Student: The target is a HigA2-like helix-turn-helix domain-containing protein from Gammaproteobacteria, with this sequence: MANEIFDDVFDALEDDPVRRKNLKLRSQLMSEINAKINEGRQTQKELALILETTQPRVSALRKGKINGFRLDMLFDFSVRLGLNLSLSKVA

The starting nanobody, numbered sequentially, is: EVKLVESGGGLVQPGGSLRLSCAASGSISSLLYVGWYRQTPGKQRDLVADIFSDGDTDYGDSVKGRFTISRDNTKNTVYLQMNSLKPEDTAVYYCYGSRDGDSDYWGQGTQVTVSS

In silico complex, binder last:
């Protein structure tokens, strides 16, 4: 829910199409990562070990603090969580 | 580059209070979060508390309700108010922070000892 509202706000507020697309992709990827995390029962300490990051960064991830995450970081997290995400061209 | 310097550690009786300070050399608002870890000998560092650039906070379960983290942007300082201290709170307390995915910054640590 928050990501959907956030995406709408970004569409309205971001005037650079490149930055807007990047932001939308980061938001979508963060949503997929958080869906995977919510399926499990790992603690934040356990998730920090799996993601090779810190507990505060795991907390920021779970709270949707998108400005703290680059696209490459989020992709690496998805791989470490065992998600099989790939890019497809829409055309 | 950001330097973090802790102060305010010391010896206190059980049930007592201490206030730790973490002063930053750069703008503290440029950090995604600033917070505190603690470590006892032979153990991993444990999260105590953190405060994010938007003012949101997290606490470790063992300190929730007893410790309060706060930030003063005009002094570039983060505070940890520790109330109702227990012998189990004895540790070296490290301030730490992170900027936007790039670098983690750690202080040198300050000793807190809770002992009768």
């Amino acid at each position: 829910m928050a990501n959907e509202i956030f995406d709408d706000v970004f569409d309205a507020l971001e005037d650079d199409p490149v930055r807007r697309k990047n932001l939308k992709l980061r938001s979508q990827l963060m949503s997929e990562i958080n869906a995977k995390i919510n399926e499990g029962r790992q603690t934040q300490k356990e998730l920090a070990l799996i993601l090779e990051t810190t507990q505060p960064r795991v907390s920021a991830l779970r709270k949707g603090k998108i400005n703290g995450f680059r696209l490459d970081m989020l992709f690496d997290f998805s791989v470490r969580l065992g998600l099989n995400l790939s890019l497809s061209k829409v055309a | 580059e950001v330097k973090l310097v802790e102060s305010g550690g010391g010896l206190v009786q059980p049930g007592g209070s201490l206030r730790l300070s973490c002063a930053a050399s750069g703008s503290i608002s440029s950090l995604l979060y600033v917070g505190w870890y603690r470590q006892t000998p032979g153990k991993q560092r444990d999260l105590v508390a953190d405060i994010f650039s938007d003012g949101d906070t997290d606490y470790g379960d063992s300190v929730k309700g007893r410790f309060t983290i706060s930030r003063d942007n005009t002094k570039n300082t983060v505070y940890l108010q520790m109330n109702s201290l227990k012998p189990e709170d004895t540790a070296v307390y490290y301030c730490y922070g992170s900027r936007d995915g790039d670098s983690d910054y750690w202080g040198q640590g300050t000793q807190v000892t809770v002992s009768s």

Tutor: Every structure and binding effect we discuss is inferred by computation, not observed in an experiment.

Student: What does S98Q in the binder's CDR3 do?

Tutor: It scores below the starting design, which remains the current lead. Neither has a reliably modelled binding position, so contacts cannot explain the difference.

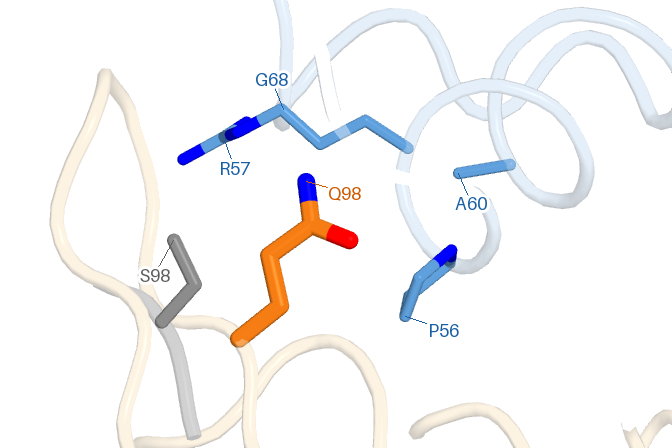
S98Q near target Pro56, Arg57, Ala60 and Gly68, with the old side chain gray, the new one orange and target residues blue. Dashes in these pictures mark polar contacts in a single prediction; the description keeps to bonds found in a majority of the models.

Student: And Y96R/S98Q, both in CDR3?

Tutor: Predicted affinity rises sharply, and the pair becomes the current lead. A defined pose emerges, with binder Gln98 hydrogen-bonding to target Thr54 and binder Arg96 just grazing that residue. Since S98Q alone ranks lower, Y96R makes the difference, at least alongside Gln98, though its faint contact doesn't explain why.

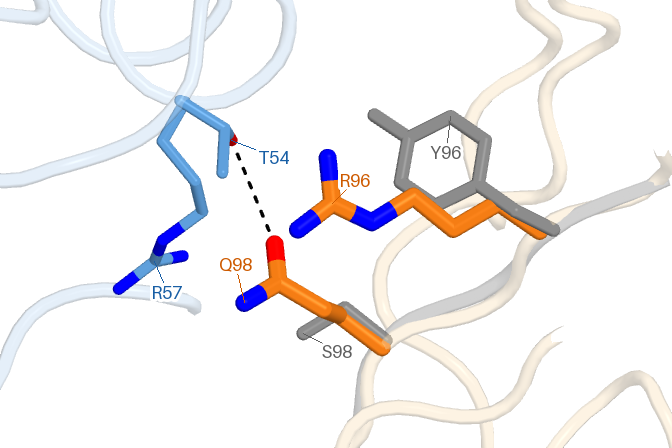
Y96R/S98Q with target Thr54 and Arg57.

Student: What about L32W in CDR1?

Tutor: It ranks far lower than the current lead. Binder Leu32 rests against target Arg57, and tryptophan reaches Ala60 too, but the pose shifts. Binder Tyr33 loses target Arg57, while in the framework Asp46 loses its salt bridge to target Lys45 and Leu47 leaves target Gln55. The double ring may be too bulky here.

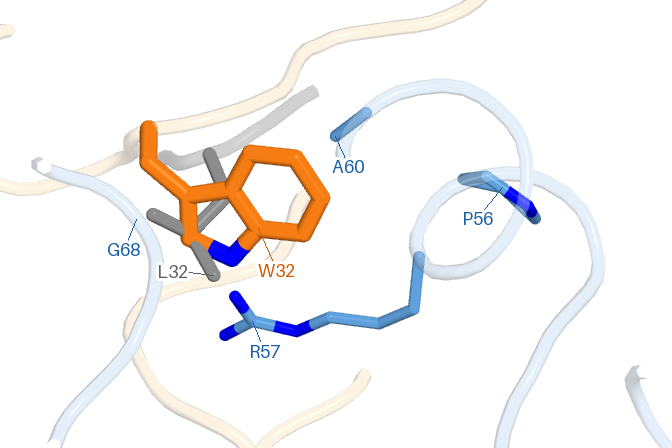
L32W with target Pro56, Arg57, Ala60 and Gly68.

Student: Next door in CDR1, how does Y33R fare?

Tutor: It is predicted to weaken binding greatly. Binder Tyr33 lies against target Pro56 and Arg57, whereas the arginine variant has no dependable pose. Aromatic rings sit well on proline, and the substitution probably trades that fit for a positive charge beside another.

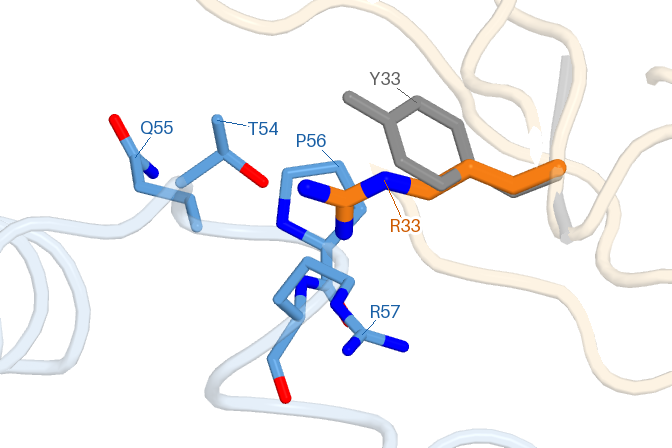
Y33R with target Thr54, Gln55, Pro56 and Arg57.

Student: The next step is L32I/S53N, spanning CDR1 and CDR2.

Tutor: That pair scores far below the current lead. Binder Leu32 touches target Arg57, Ser53 has no consistent partner, and with both replaced the binding position becomes uncertain. This step alone cannot separate their effects.

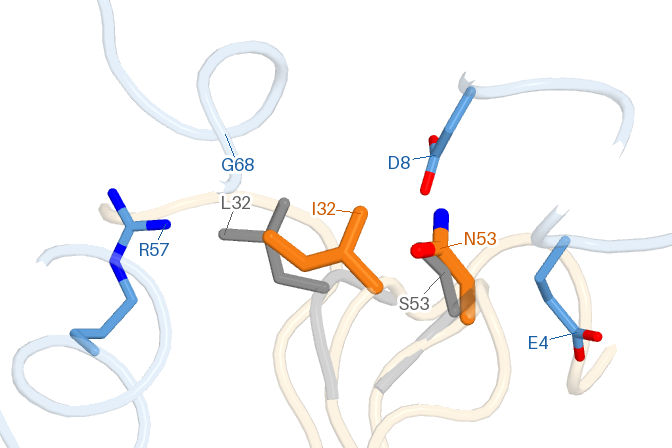
L32I/S53N with target Glu4, Asp8, Arg57 and Gly68.

Student: What happens with Y33S?

Tutor: The predicted effect is strongly negative, and no clear pose remains. Serine keeps a hydroxyl but is presumably too small to cover target Pro56 and Arg57 as the tyrosine ring does.

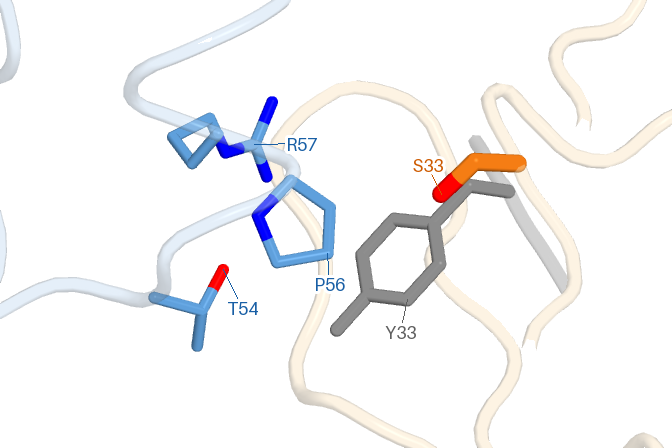
Y33S with target Thr54, Pro56 and Arg57.

Student: And L32I by itself?

Tutor: Predicted affinity falls steeply, so this substitution is damaging even without S53N. The pose in which leucine meets target Arg57 is no longer dependable. Isoleucine is the same size but branches nearer the backbone, which suggests that shape matters here.

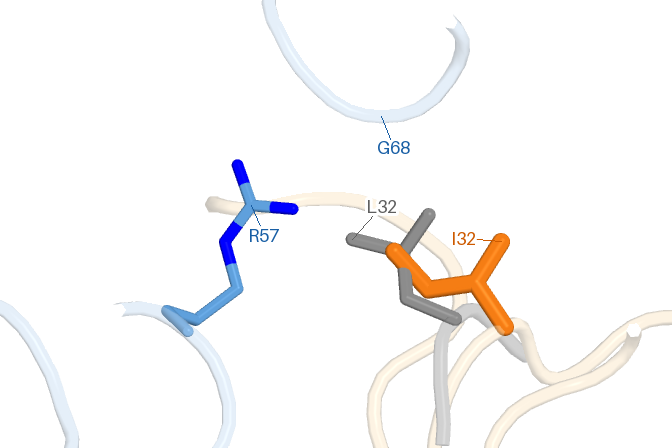
L32I with target Arg57 and Gly68.

Student: How about D56V in CDR2?

Tutor: It ranks much lower. Binder Asp56 nestles against target Lys63 and Lys65 and forms salt bridges with both. Valine cannot pair with their positive charges, which likely explains why the variant has no settled placement.

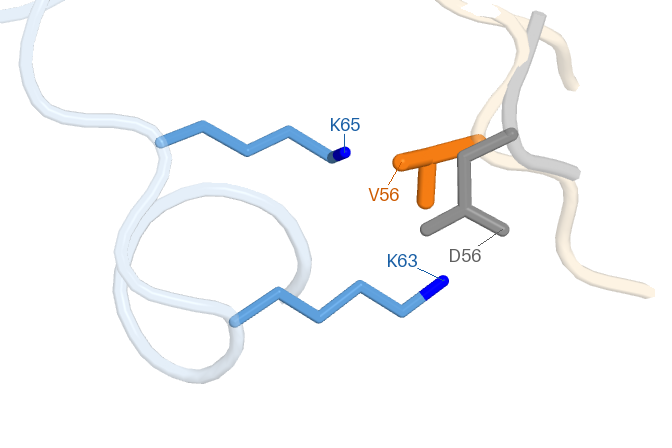
D56V with target Lys63 and Lys65.

Student: What does Y33L give?

Tutor: A score far below the current lead's, with the pose unresolved. Leucine is hydrophobic, but that seems insufficient to replace tyrosine's flat ring and hydroxyl beside target Pro56 and Arg57.

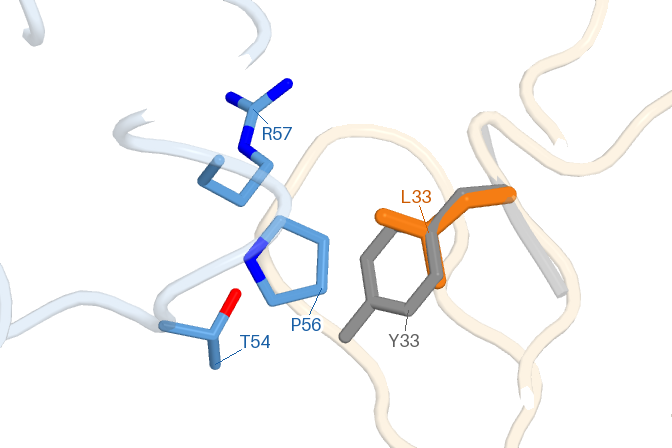
Y33L with target Thr54, Pro56 and Arg57.

Student: And G55Y in CDR2?

Tutor: The predicted effect is heavily negative, and the placement becomes unreliable. Binder Gly55 makes no lasting contact with the target, so the cause may be indirect. Glycine permits backbone turns that other residues resist, and this loop may need one.

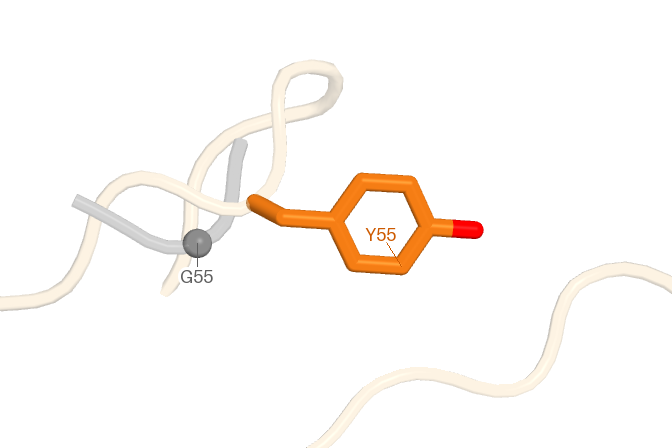
G55Y in the binder, with no target residue close enough to be drawn.

Student: Staying in CDR2, what about F52L?

Tutor: Binding is predicted to weaken substantially. Binder Phe52 fits against target Pro56, Ala60 and Lys65, which all offer nonpolar surface, lysine through its long stem. Leucine probably cannot span that patch, and it yields no trustworthy pose.

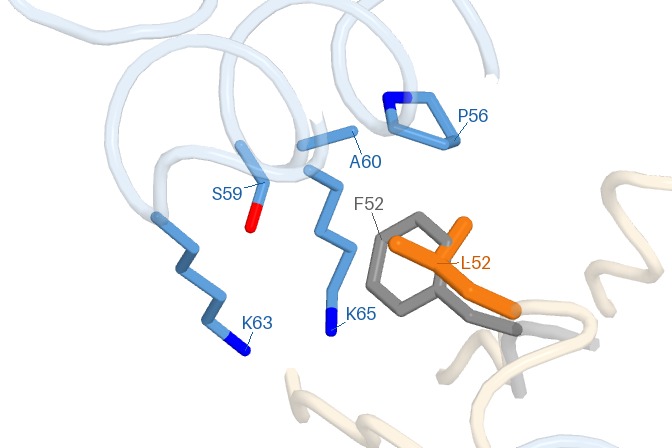
F52L with target Pro56, Ser59, Ala60, Lys63 and Lys65.

Student: How does L32F compare?

Tutor: It scores above the current lead and takes its place. Where leucine meets only target Arg57, phenylalanine also reaches Ala60, Lys65 and Gly68. Binder Tyr33 loses target Arg57, but binder Gln98 and the backbone of binder Arg99 gain hydrogen bonds to it. A single flat ring seems to fill this space without tryptophan's excess bulk or isoleucine's awkward branching.

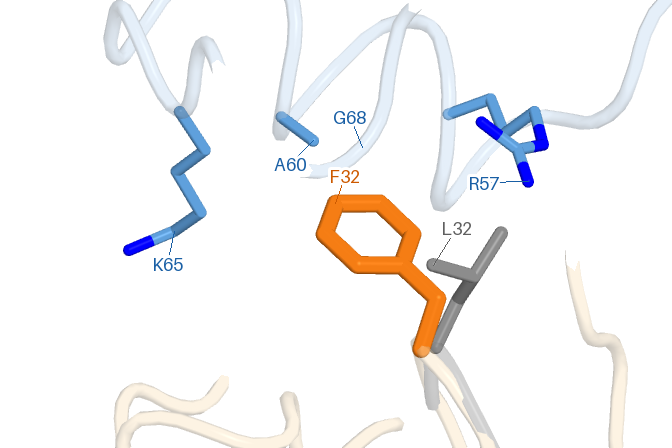
L32F with target Arg57, Ala60, Lys65 and Gly68.

Student: Then comes S53A/D56F, both in CDR2.

Tutor: Predicted affinity falls a long way, and the pose is left in doubt. Binder Ser53 has no regular partner, but replacing Asp56 removes the charge that pairs with target Lys63 and Lys65. That fits the D56V result, although S53A may contribute.

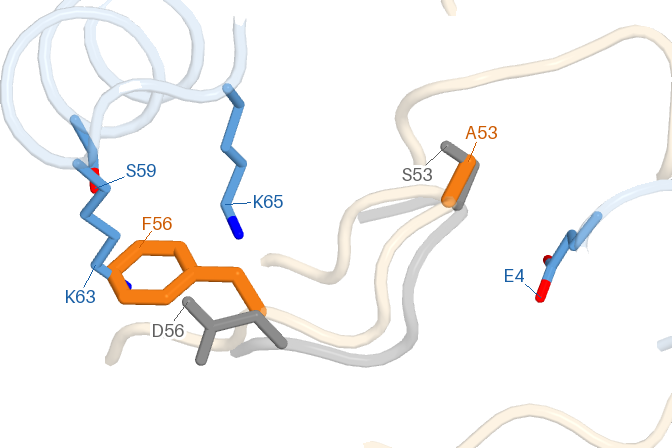
S53A/D56F with target Glu4, Ser59, Lys63 and Lys65.

Student: What is the effect of Y33E?

Tutor: It ranks far lower. In the current lead, binder Tyr33 hydrogen-bonds to target Thr54 and lies against Pro56. Glutamate instead forms a salt bridge with target Arg57, while binder Phe32 gains target Asn67 and binder Asp100 gains target Arg70. However, target Lys63 loses both its backbone hydrogen bond with binder Thr57 and its salt bridge with binder Asp58. The new charge pair apparently cannot repay those losses and the missing ring.

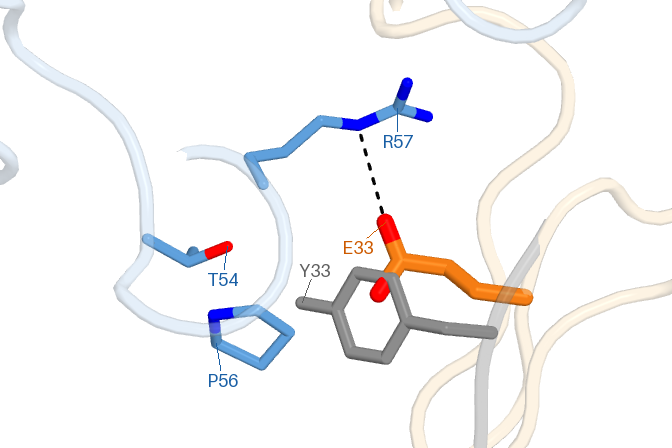
Y33E with target Thr54, Pro56 and Arg57.

Student: And F52Y?

Tutor: The predicted effect is negative. Tyrosine keeps phenylalanine's contacts with target Ala60 and Lys65, but meets Pro56 through a hydrogen bond to its backbone instead of nonpolar contact. Binder Thr57 also loses its backbone bond to target Lys63, so accommodating the hydroxyl may nudge CDR2 out of place.

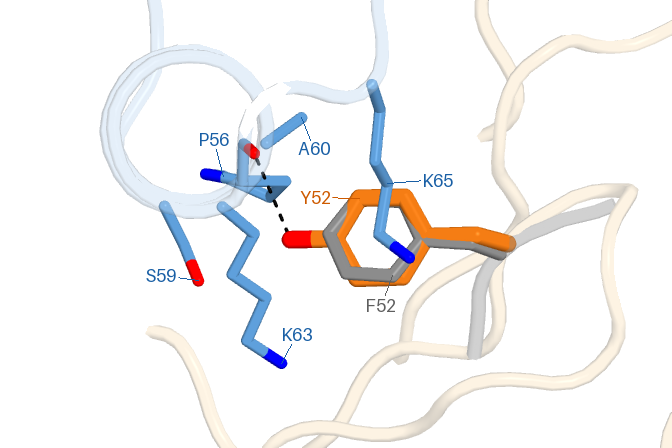
F52Y with target Pro56, Ser59, Ala60, Lys63 and Lys65.

Student: What about T57N, also in CDR2?

Tutor: It scores well below the current lead, with no convincing pose. Binder Thr57 makes a backbone hydrogen bond to target Lys63, which asparagine could in principle keep. Contacts therefore don't explain the large drop, though threonine may help hold the backbone's shape.

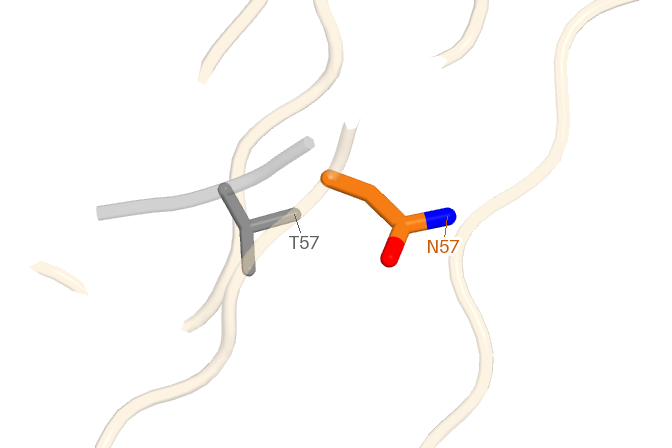
T57N in the binder, with no target residue near enough to be shown.

Student: What does G101Q do in CDR3?

Tutor: It is predicted to strengthen binding and becomes the current lead. Binder Gly101 only brushes target Arg70, whereas glutamine reaches across to lie against Met73. That added surface seems to outweigh the loss of binder Arg99's backbone bond to target Arg57.

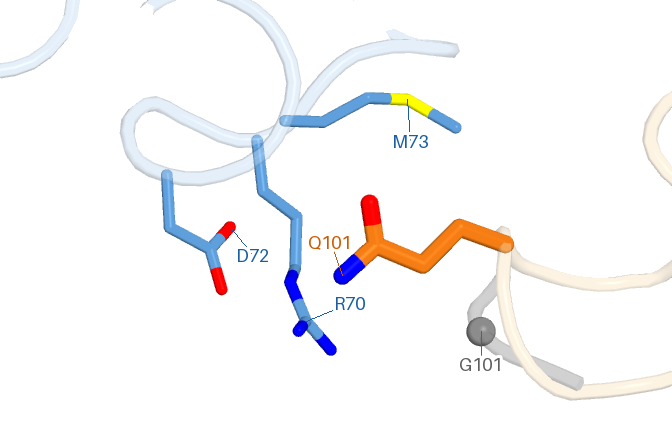
G101Q with target Arg70, Asp72 and Met73.

Student: Which design comes out best overall?

Tutor: The one carrying L32F/Y96R/S98Q/G101Q, which ranks far higher than the start and has a confidently predicted interface: EVKLVESGGGLVQPGGSLRLSCAASGSISSLFYVGWYRQTPGKQRDLVADIFSDGDTDYGDSVKGRFTISRDNTKNTVYLQMNSLKPEDTAVYYCRGQRDQDSDYWGQGTQVTVSS

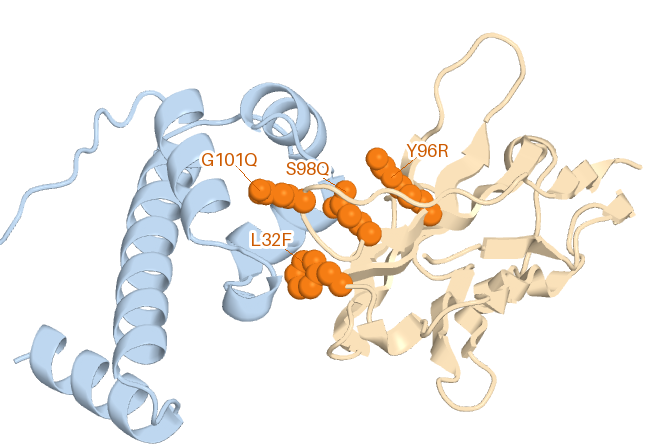
The final complex, with the target pale blue, the binder pale orange and side chains that differ from the start as orange spheres.

Student: So what does this target want from a binder?

Tutor: The predictions favor aromatic rings over the target's Pro56, Arg57 and Ala60 patch, supplied by binder Phe32, Tyr33 and Phe52. Beside them, they favor acidic CDR2 residues facing the target's lysines: Asp54 pairs with Lys65, Asp58 with Lys63, and Asp56 with both. Binder Asp46, Leu47 and Asp50 add contacts with target Lys45, Gln55 and Pro56, though no step changes them. In CDR3, the favored combination is Arg96 with Gln98, which hydrogen-bonds to target Arg57, plus Gln101 against target Met73.

The predictions disfavor tryptophan or isoleucine at binder position 32, nonaromatic residues at 33, leucine or tyrosine at 52, and hydrophobic replacements for Asp56. They also favor keeping Gly55 and Thr57, which may shape CDR2, and avoiding a new bond that costs the existing hold on target Lys63.